Minibinder mutations against a DUF3467 domain-containing protein

The site on this DUF3467 domain-containing protein from Rhodospirillales posed a mixed chemical problem. Its strands, loops and helices set greasy side chains among charged ones and exposed backbone, so a binder had to cover hydrophobic surface without stranding polar groups.

Target sequence: MGSDVVIEKEMGISHTEFFRNIPRVLGEDFSKQTDRVILEGDDKSLVISISEQGERRIALFVLPVTCVTLTFKGYGEAEITKTIKAFDRAFQRGGG

Starting binder, a helical minibinder of 90 residues: PSAYERFYRLLKRFEDEVRRLEESGRIDEEMRKTLEVIYEGLLELARARGDERAYREAMARIRKRLSKYGSPETTERILEQMRKVIRRLQ

In silico complex, binder last:
């Protein structure tokens, strides 16, 4: 049995960008709530939560910042690695 | 101070603040790419100063690059911020 794994990311994205891209990670069978998405499986679950949208100032520029938390329950190490790679790829649009 | 001095002081501040973010580990790849486009774009716009056509063409290129890394809303917000910076240096 895998233990719970929590991964936190501070990302330069808006809530709009998060919800637009998350299907590329989870497919279409996730549950959407105001501040999270939930993917339930057999004896496992993945919850990806977002903070309130913040901002970061760099000189005179103001950019969006959202803290994203991925909580894996019942996932194996290989599945977690694969999902994190898919997540990173989905949110690096200019690279792909 | 001259417009060019004020502009290069802004670029220096921008670079310093980006470096601090990189050292803190609080910068993701999309934000890094966006900041790079902003820096290079400000240089392009400054070089196009006084040339309306060159300025408009540079803005179009910058918009296209920014749209690769962020939402349309974020892209337009950044472009407006860049336009304000260039106006303040004239």
């Amino acid at each position: 049995m895998g233990s719970d794994v929590v991964i936190e990311k501070e990302m330069g994205i808006s809530h709009t960008e998060f919800f637009r891209n998350i299907p590329r990670v989870l497919g279409e069978d996730f549950s959407k709530q105001t501040d999270r998405v939930i993917l339930e499986g057999d004896d496992k679950s993945l919850v990806i939560s977002i903070s309130e949208q913040g901002e970061r100032r760099i000189a005179l520029f103001v950019l969006p910042v959202t803290c994203v938390t991925l909580t894996f329950k019942g996932y194996g190490e290989a599945e977690i690695t694969k999902t994190i790679k898919a997540f990173d790829r989905a949110f690096q649009r200019g690279g792909g | 101070p001259s417009a060019y001095e004020r502009f290069y002081r802004l670029l220096k501040r921008f670079e310093d603040e980006v470096r601090r973010l990189e050292e803190s580990g609080r910068i993701d790849e999309e934000m890094r790419k966006t900041l790079e486009v902003i820096y290079e774009g400000l240089l392009e716009l400054a070089r196009a100063r006084g040339d309306e056509r060159a300025y408009r063409e540079a803005m179009a290129r910058i918009r296209k690059r920014l749209s690769k890394y962020g939402s349309p809303e974020t892209t337009e917000r950044i472009l407006e911020q860049m336009r304000k910076v260039i106006r303040r240096l004239q």

All structures and binding outcomes here came from computation, and none was measured. Each mutant was made from the running best and compared with it.

The first mutation was E17V, in the binder's first helix, where Glu17 lay against target Ile58 and hydrogen-bonded to the backbone of Ala59. The predicted outcome for binding was a large decline. The mutant could not be placed reliably on the target. Valine cannot make that hydrogen bond and suits helices poorly, and either may have mattered.

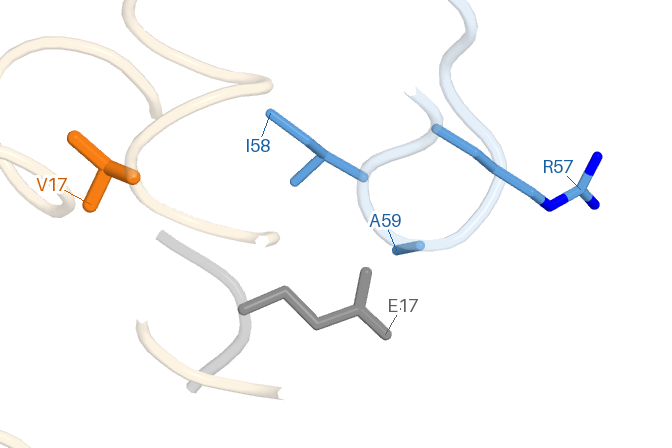
E17V laid onto the earlier pose near target Arg57, Ile58 and Ala59, with the old side chain gray, the new one orange and target residues blue. Here and below, any dashes link polar atoms that lie close in one sampled model; the discussion ignores those that don't recur across predictions.

E30Y replaced a second-helix glutamate that touched target Gln92 and hydrogen-bonded to the backbone of Gln92 and Arg93. It was predicted to make a tighter binder and became the running best. Tyr30 rested on target Ile13, Phe91 and Gln92 and hydrogen-bonded to Asn21. A ring with a polar tip probably suited this partly greasy, partly polar patch.

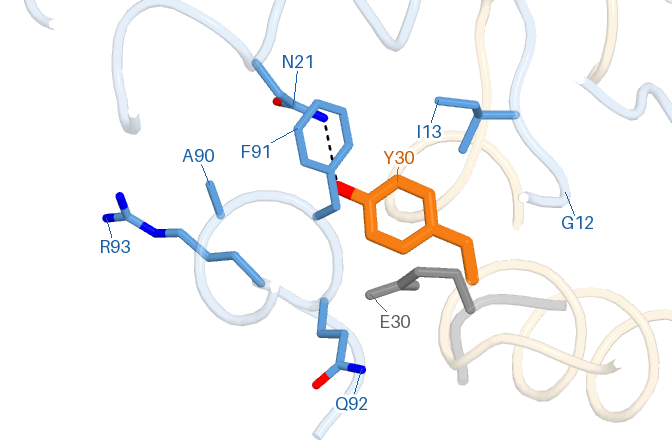
E30Y with target Ile13, Asn21, Phe91, Gln92 and Arg93.

In the fourth helix, M82F altered a methionine that leaned on target Phe61. The modelled complex was about as tight as before, and Met82 stayed. The new ring also met Phe61. Elsewhere the binder gained contacts with target Glu17 and Arg20, while its Tyr30 lost Asn21 and Phe91, so the shifts may have cancelled.

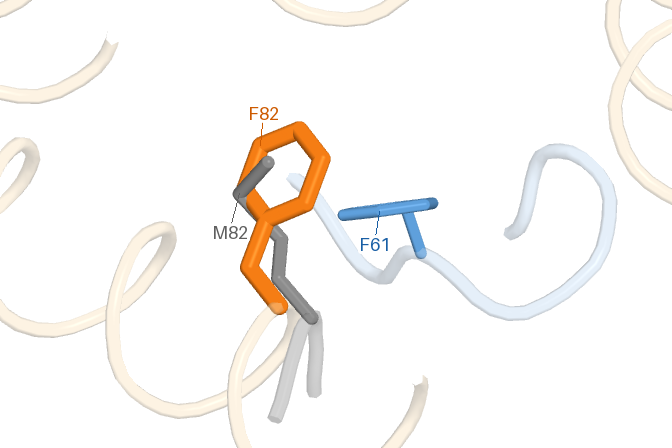
M82F beside target Phe61.

D28K fell in the loop before the second helix, where Asp28 touched target Met11 and hydrogen-bonded to the backbone of Gly12. Predicted affinity fell sharply. Lys28 found no lasting partner, and the binder's Arg26 and Tyr30 lost hydrogen bonds too. A short hydrogen-bond acceptor had probably held this loop in position.

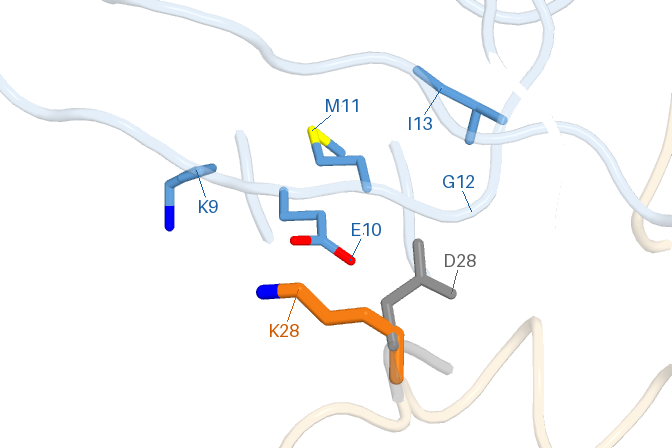
D28K with target Glu10, Met11 and Gly12.

L42Y changed a second-helix leucine in contact with target Phe61. The computed outcome was a steep decline in binding. No dependable pose emerged, which left the cause uncertain, though tyrosine may have been too large or polar for the space beside Phe61.

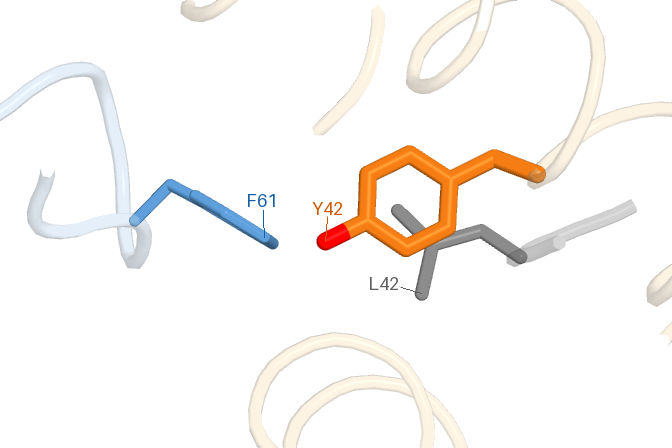
L42Y beside target Phe61.

D28I returned to the aspartate that met target Met11 and the Gly12 backbone. It was expected to make a much looser binder. Ile28 touched target Glu10 instead, and the binder's Tyr30 slipped off Ile13. Neither lysine nor isoleucine can accept a hydrogen bond through its side chain, which plausibly explained both results.

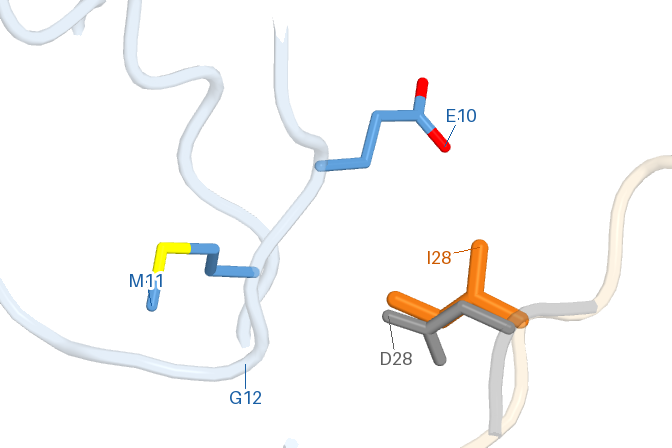
D28I with target Glu10, Met11 and Gly12, the old binder laid onto the new pose.

In the same loop, R26I replaced an arginine that formed a salt bridge with target Glu10 and a backbone hydrogen bond to Arg56, whose like charge was close by. The predicted complex was far weaker. Ile26 only grazed those two residues. The salt bridge had apparently been worth more than any relief from repulsion.

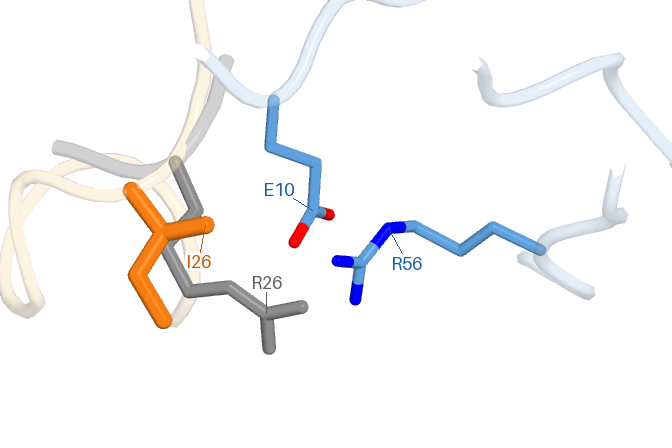
R26I with target Glu10 and Arg56.

L35W altered a second-helix leucine seated on target Ile58 and Leu63. Modelled affinity dropped a long way. Trp35 kept both contacts and added Phe61, but the binder's Asp28, Met31 and Ser71 each lost an interaction. The bulky ring probably pushed the surfaces out of register.

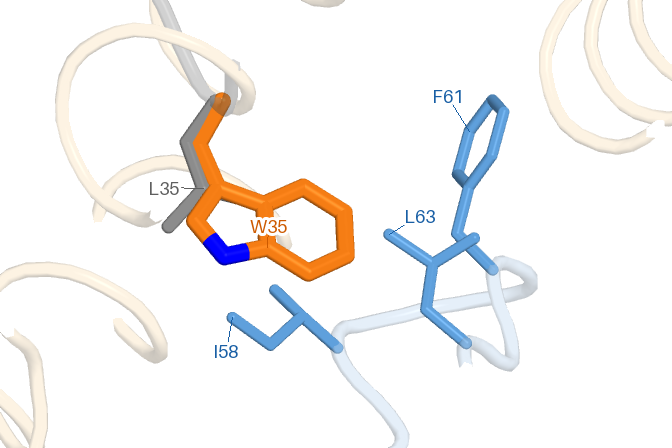
L35W with target Ile58, Phe61 and Leu63, the old binder laid onto the new pose.

One turn earlier, M31S changed a methionine that touched target Gly12 and Arg56. Predicted binding was essentially unchanged, and Met31 was kept. Ser31 still met Gly12 and now hydrogen-bonded to Arg56, while the binder's Leu21 and Leu35 each lost a contact. The polar bond may have offset the reduced packing.

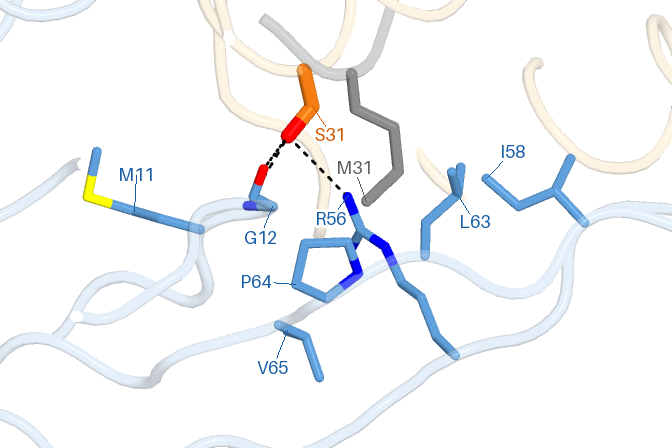
M31S with target Gly12, Arg56, Ile58 and Leu63.

I38V took one carbon from a second-helix isoleucine lying against target Phe61. The result was a looser binder in the prediction. Val38 still reached Phe61, so the list of partners did not explain the drop, although the smaller side chain may have fitted less snugly.

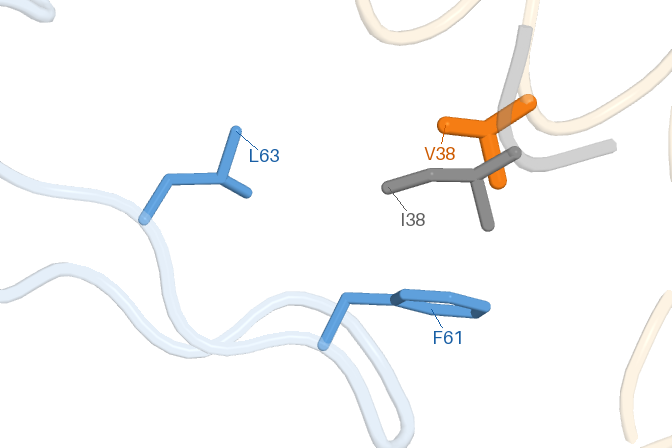
I38V with target Phe61 and Leu63.

E29K reversed a charge near the start of the second helix, where Glu29 touched target Gln92. The computed complex was much weaker. Lys29 made no stable contact, and its neighbours Asp28, Tyr30 and Met31 each lost one. A positive charge may have been unwelcome at the helix's amino end or near target Arg93.

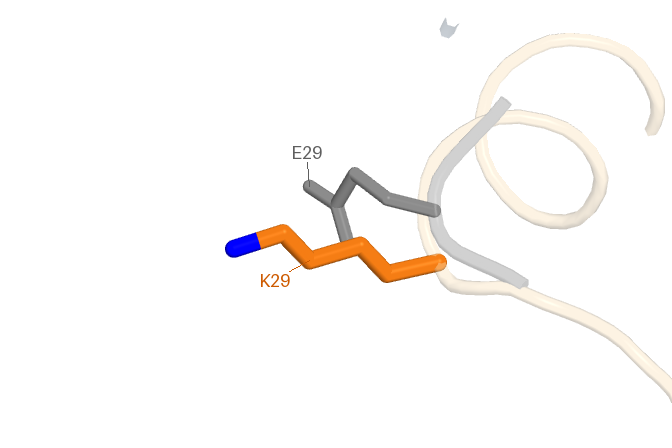
E29K, with the old binder laid onto the new pose and no target residues drawn.

E17L revisited the binder glutamate that touched target Ile58 and bonded to the Ala59 backbone. Predicted affinity fell. Leu17 lay on both residues without the hydrogen bond, and the binder's Gln81 lost its bond to the backbone of target Val62. New packing elsewhere apparently did not compensate.

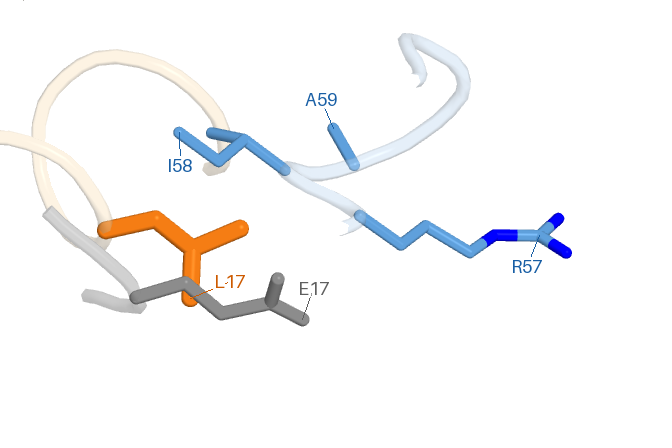
E17L with target Arg57, Ile58 and Ala59.

E17M put a flexible side chain at the same spot beside target Ile58 and Ala59. The modelled outcome was a decline in binding. Met17 touched both, while the binder's Arg13 came away from Ala59. Valine, leucine and methionine all lacked the carboxylate, which pointed to the backbone hydrogen bond as the shared loss.

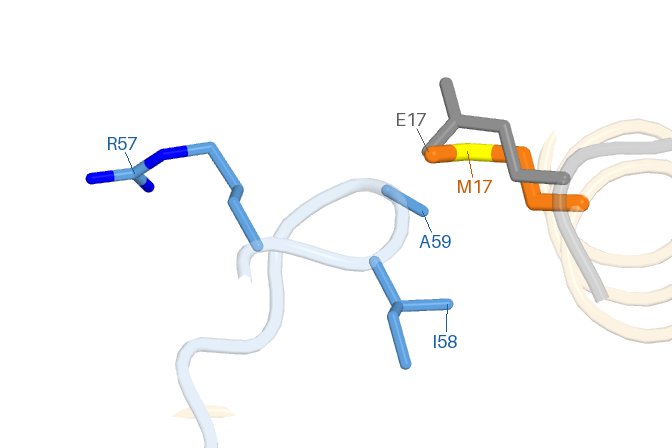
E17M with target Arg57, Ile58 and Ala59.

G70N lay in the loop between the third and fourth helices, where the backbone of Gly70 hydrogen-bonded to the target's Glu17. It was predicted to loosen binding. Asn70 held no consistent contact, so it seemed to have given up that bond without supplying another.

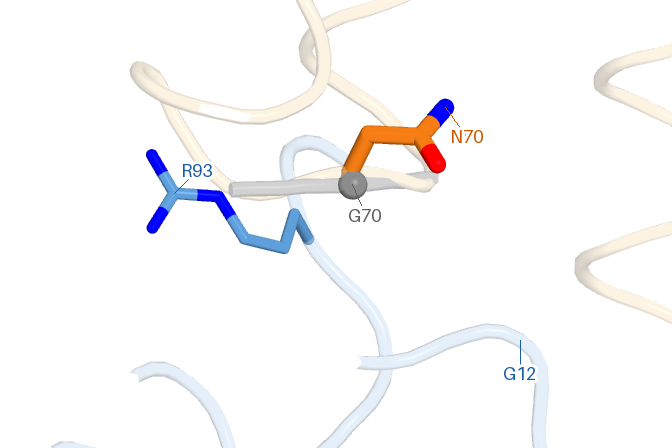
G70N with target Gly12 and Arg93, the old binder laid onto the new pose.

R13I replaced a first-helix arginine resting on target Ala59. The complex was computed to be weaker. Ile13 of the binder also rested on Ala59, and the contacts offered no clear explanation.

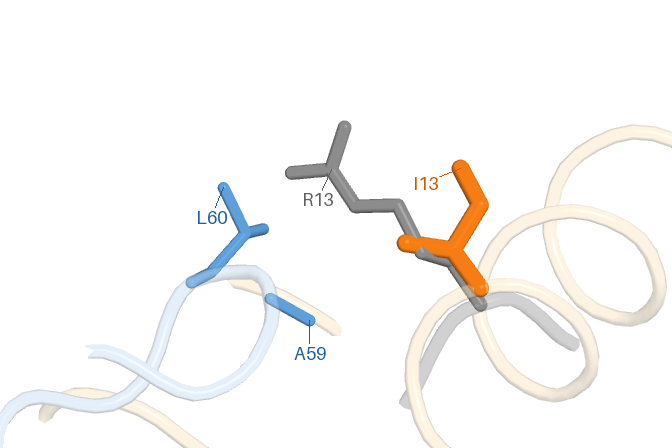
R13I with target Ala59 and Leu60.

G70R again changed the loop glycine whose backbone bonded to target Glu17. Predicted affinity rose, and this mutant, carrying E30Y as well, became the running best. Arg70 formed a salt bridge with that glutamate and a hydrogen bond to the Gly12 backbone, and the binder's Lys33, Ile38 and Ser71 gained contacts. Arginine probably had the reach and charge that asparagine lacked.

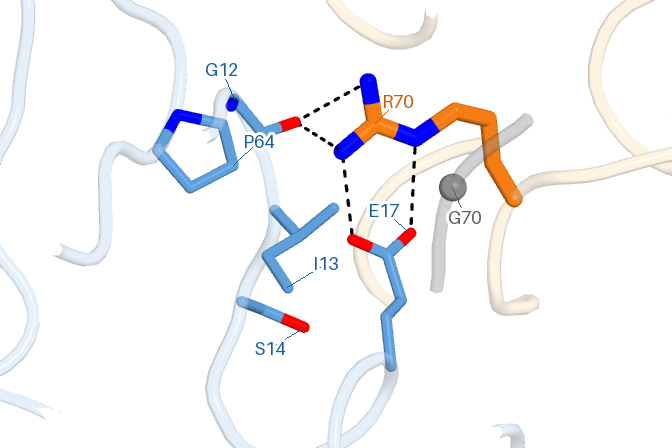
G70R with target Gly12, Ser14 and Glu17.

K33Y altered a second-helix lysine that now hydrogen-bonded to the backbone of target Gln92. The predicted outcome was an improvement in binding, and the mutation was carried forward. Tyr33 both lay against target Arg93 and hydrogen-bonded to it, and the binder's Met31 regained a contact with Arg56 lost in the previous step. An aromatic ring was probably a better neighbour for arginine than another positive charge.

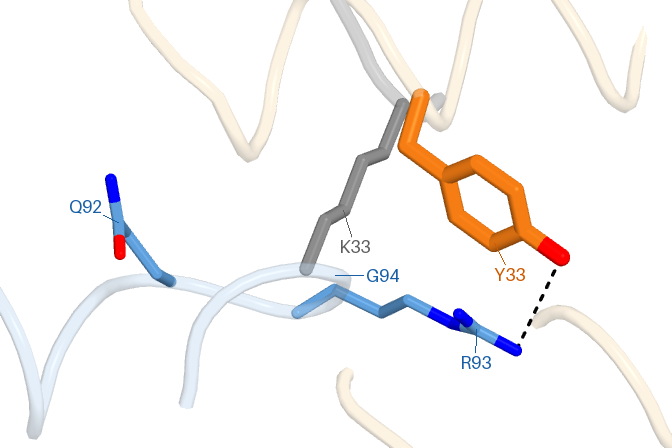
K33Y with target Gln92, Arg93 and Gly94.

The best design overall combined E30Y, G70R and K33Y. Its interface was modelled with confidence, and it was predicted to bind far better than the starting binder.

Final sequence: PSAYERFYRLLKRFEDEVRRLEESGRIDEYMRYTLEVIYEGLLELARARGDERAYREAMARIRKRLSKYRSPETTERILEQMRKVIRRLQ

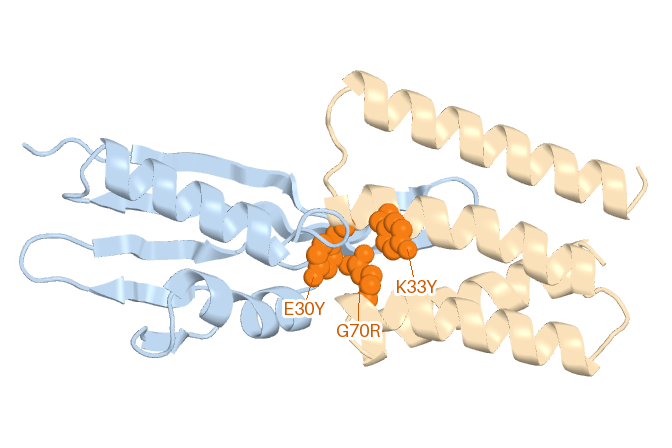
The whole final complex, with the target pale blue, the binder pale orange and the side chains that differ from the start as orange spheres.

The predictions favored a closely fitted hydrophobic centre over target Ile58, Phe61 and Leu63, with binder Leu35, Ile38 and Leu42 at their original sizes. Large aromatics at 35 or 42 and a smaller residue at 38 were disfavored, whereas position 82 tolerated phenylalanine and position 31 serine.

Around that centre they favored specific polar partners: binder Glu17 and Asp28 for the target backbone at Ala59 and Gly12, and binder Arg26 and Arg70 for target Glu10 and Glu17. Tyrosines at binder positions 30 and 33 suited the stretch from target Phe91 to Arg93, where they could both pack and hydrogen-bond. The changes to avoid were the hydrophobic replacements tried at binder positions 13, 17, 26 and 28, lysine at 28 or 29, and asparagine at 70.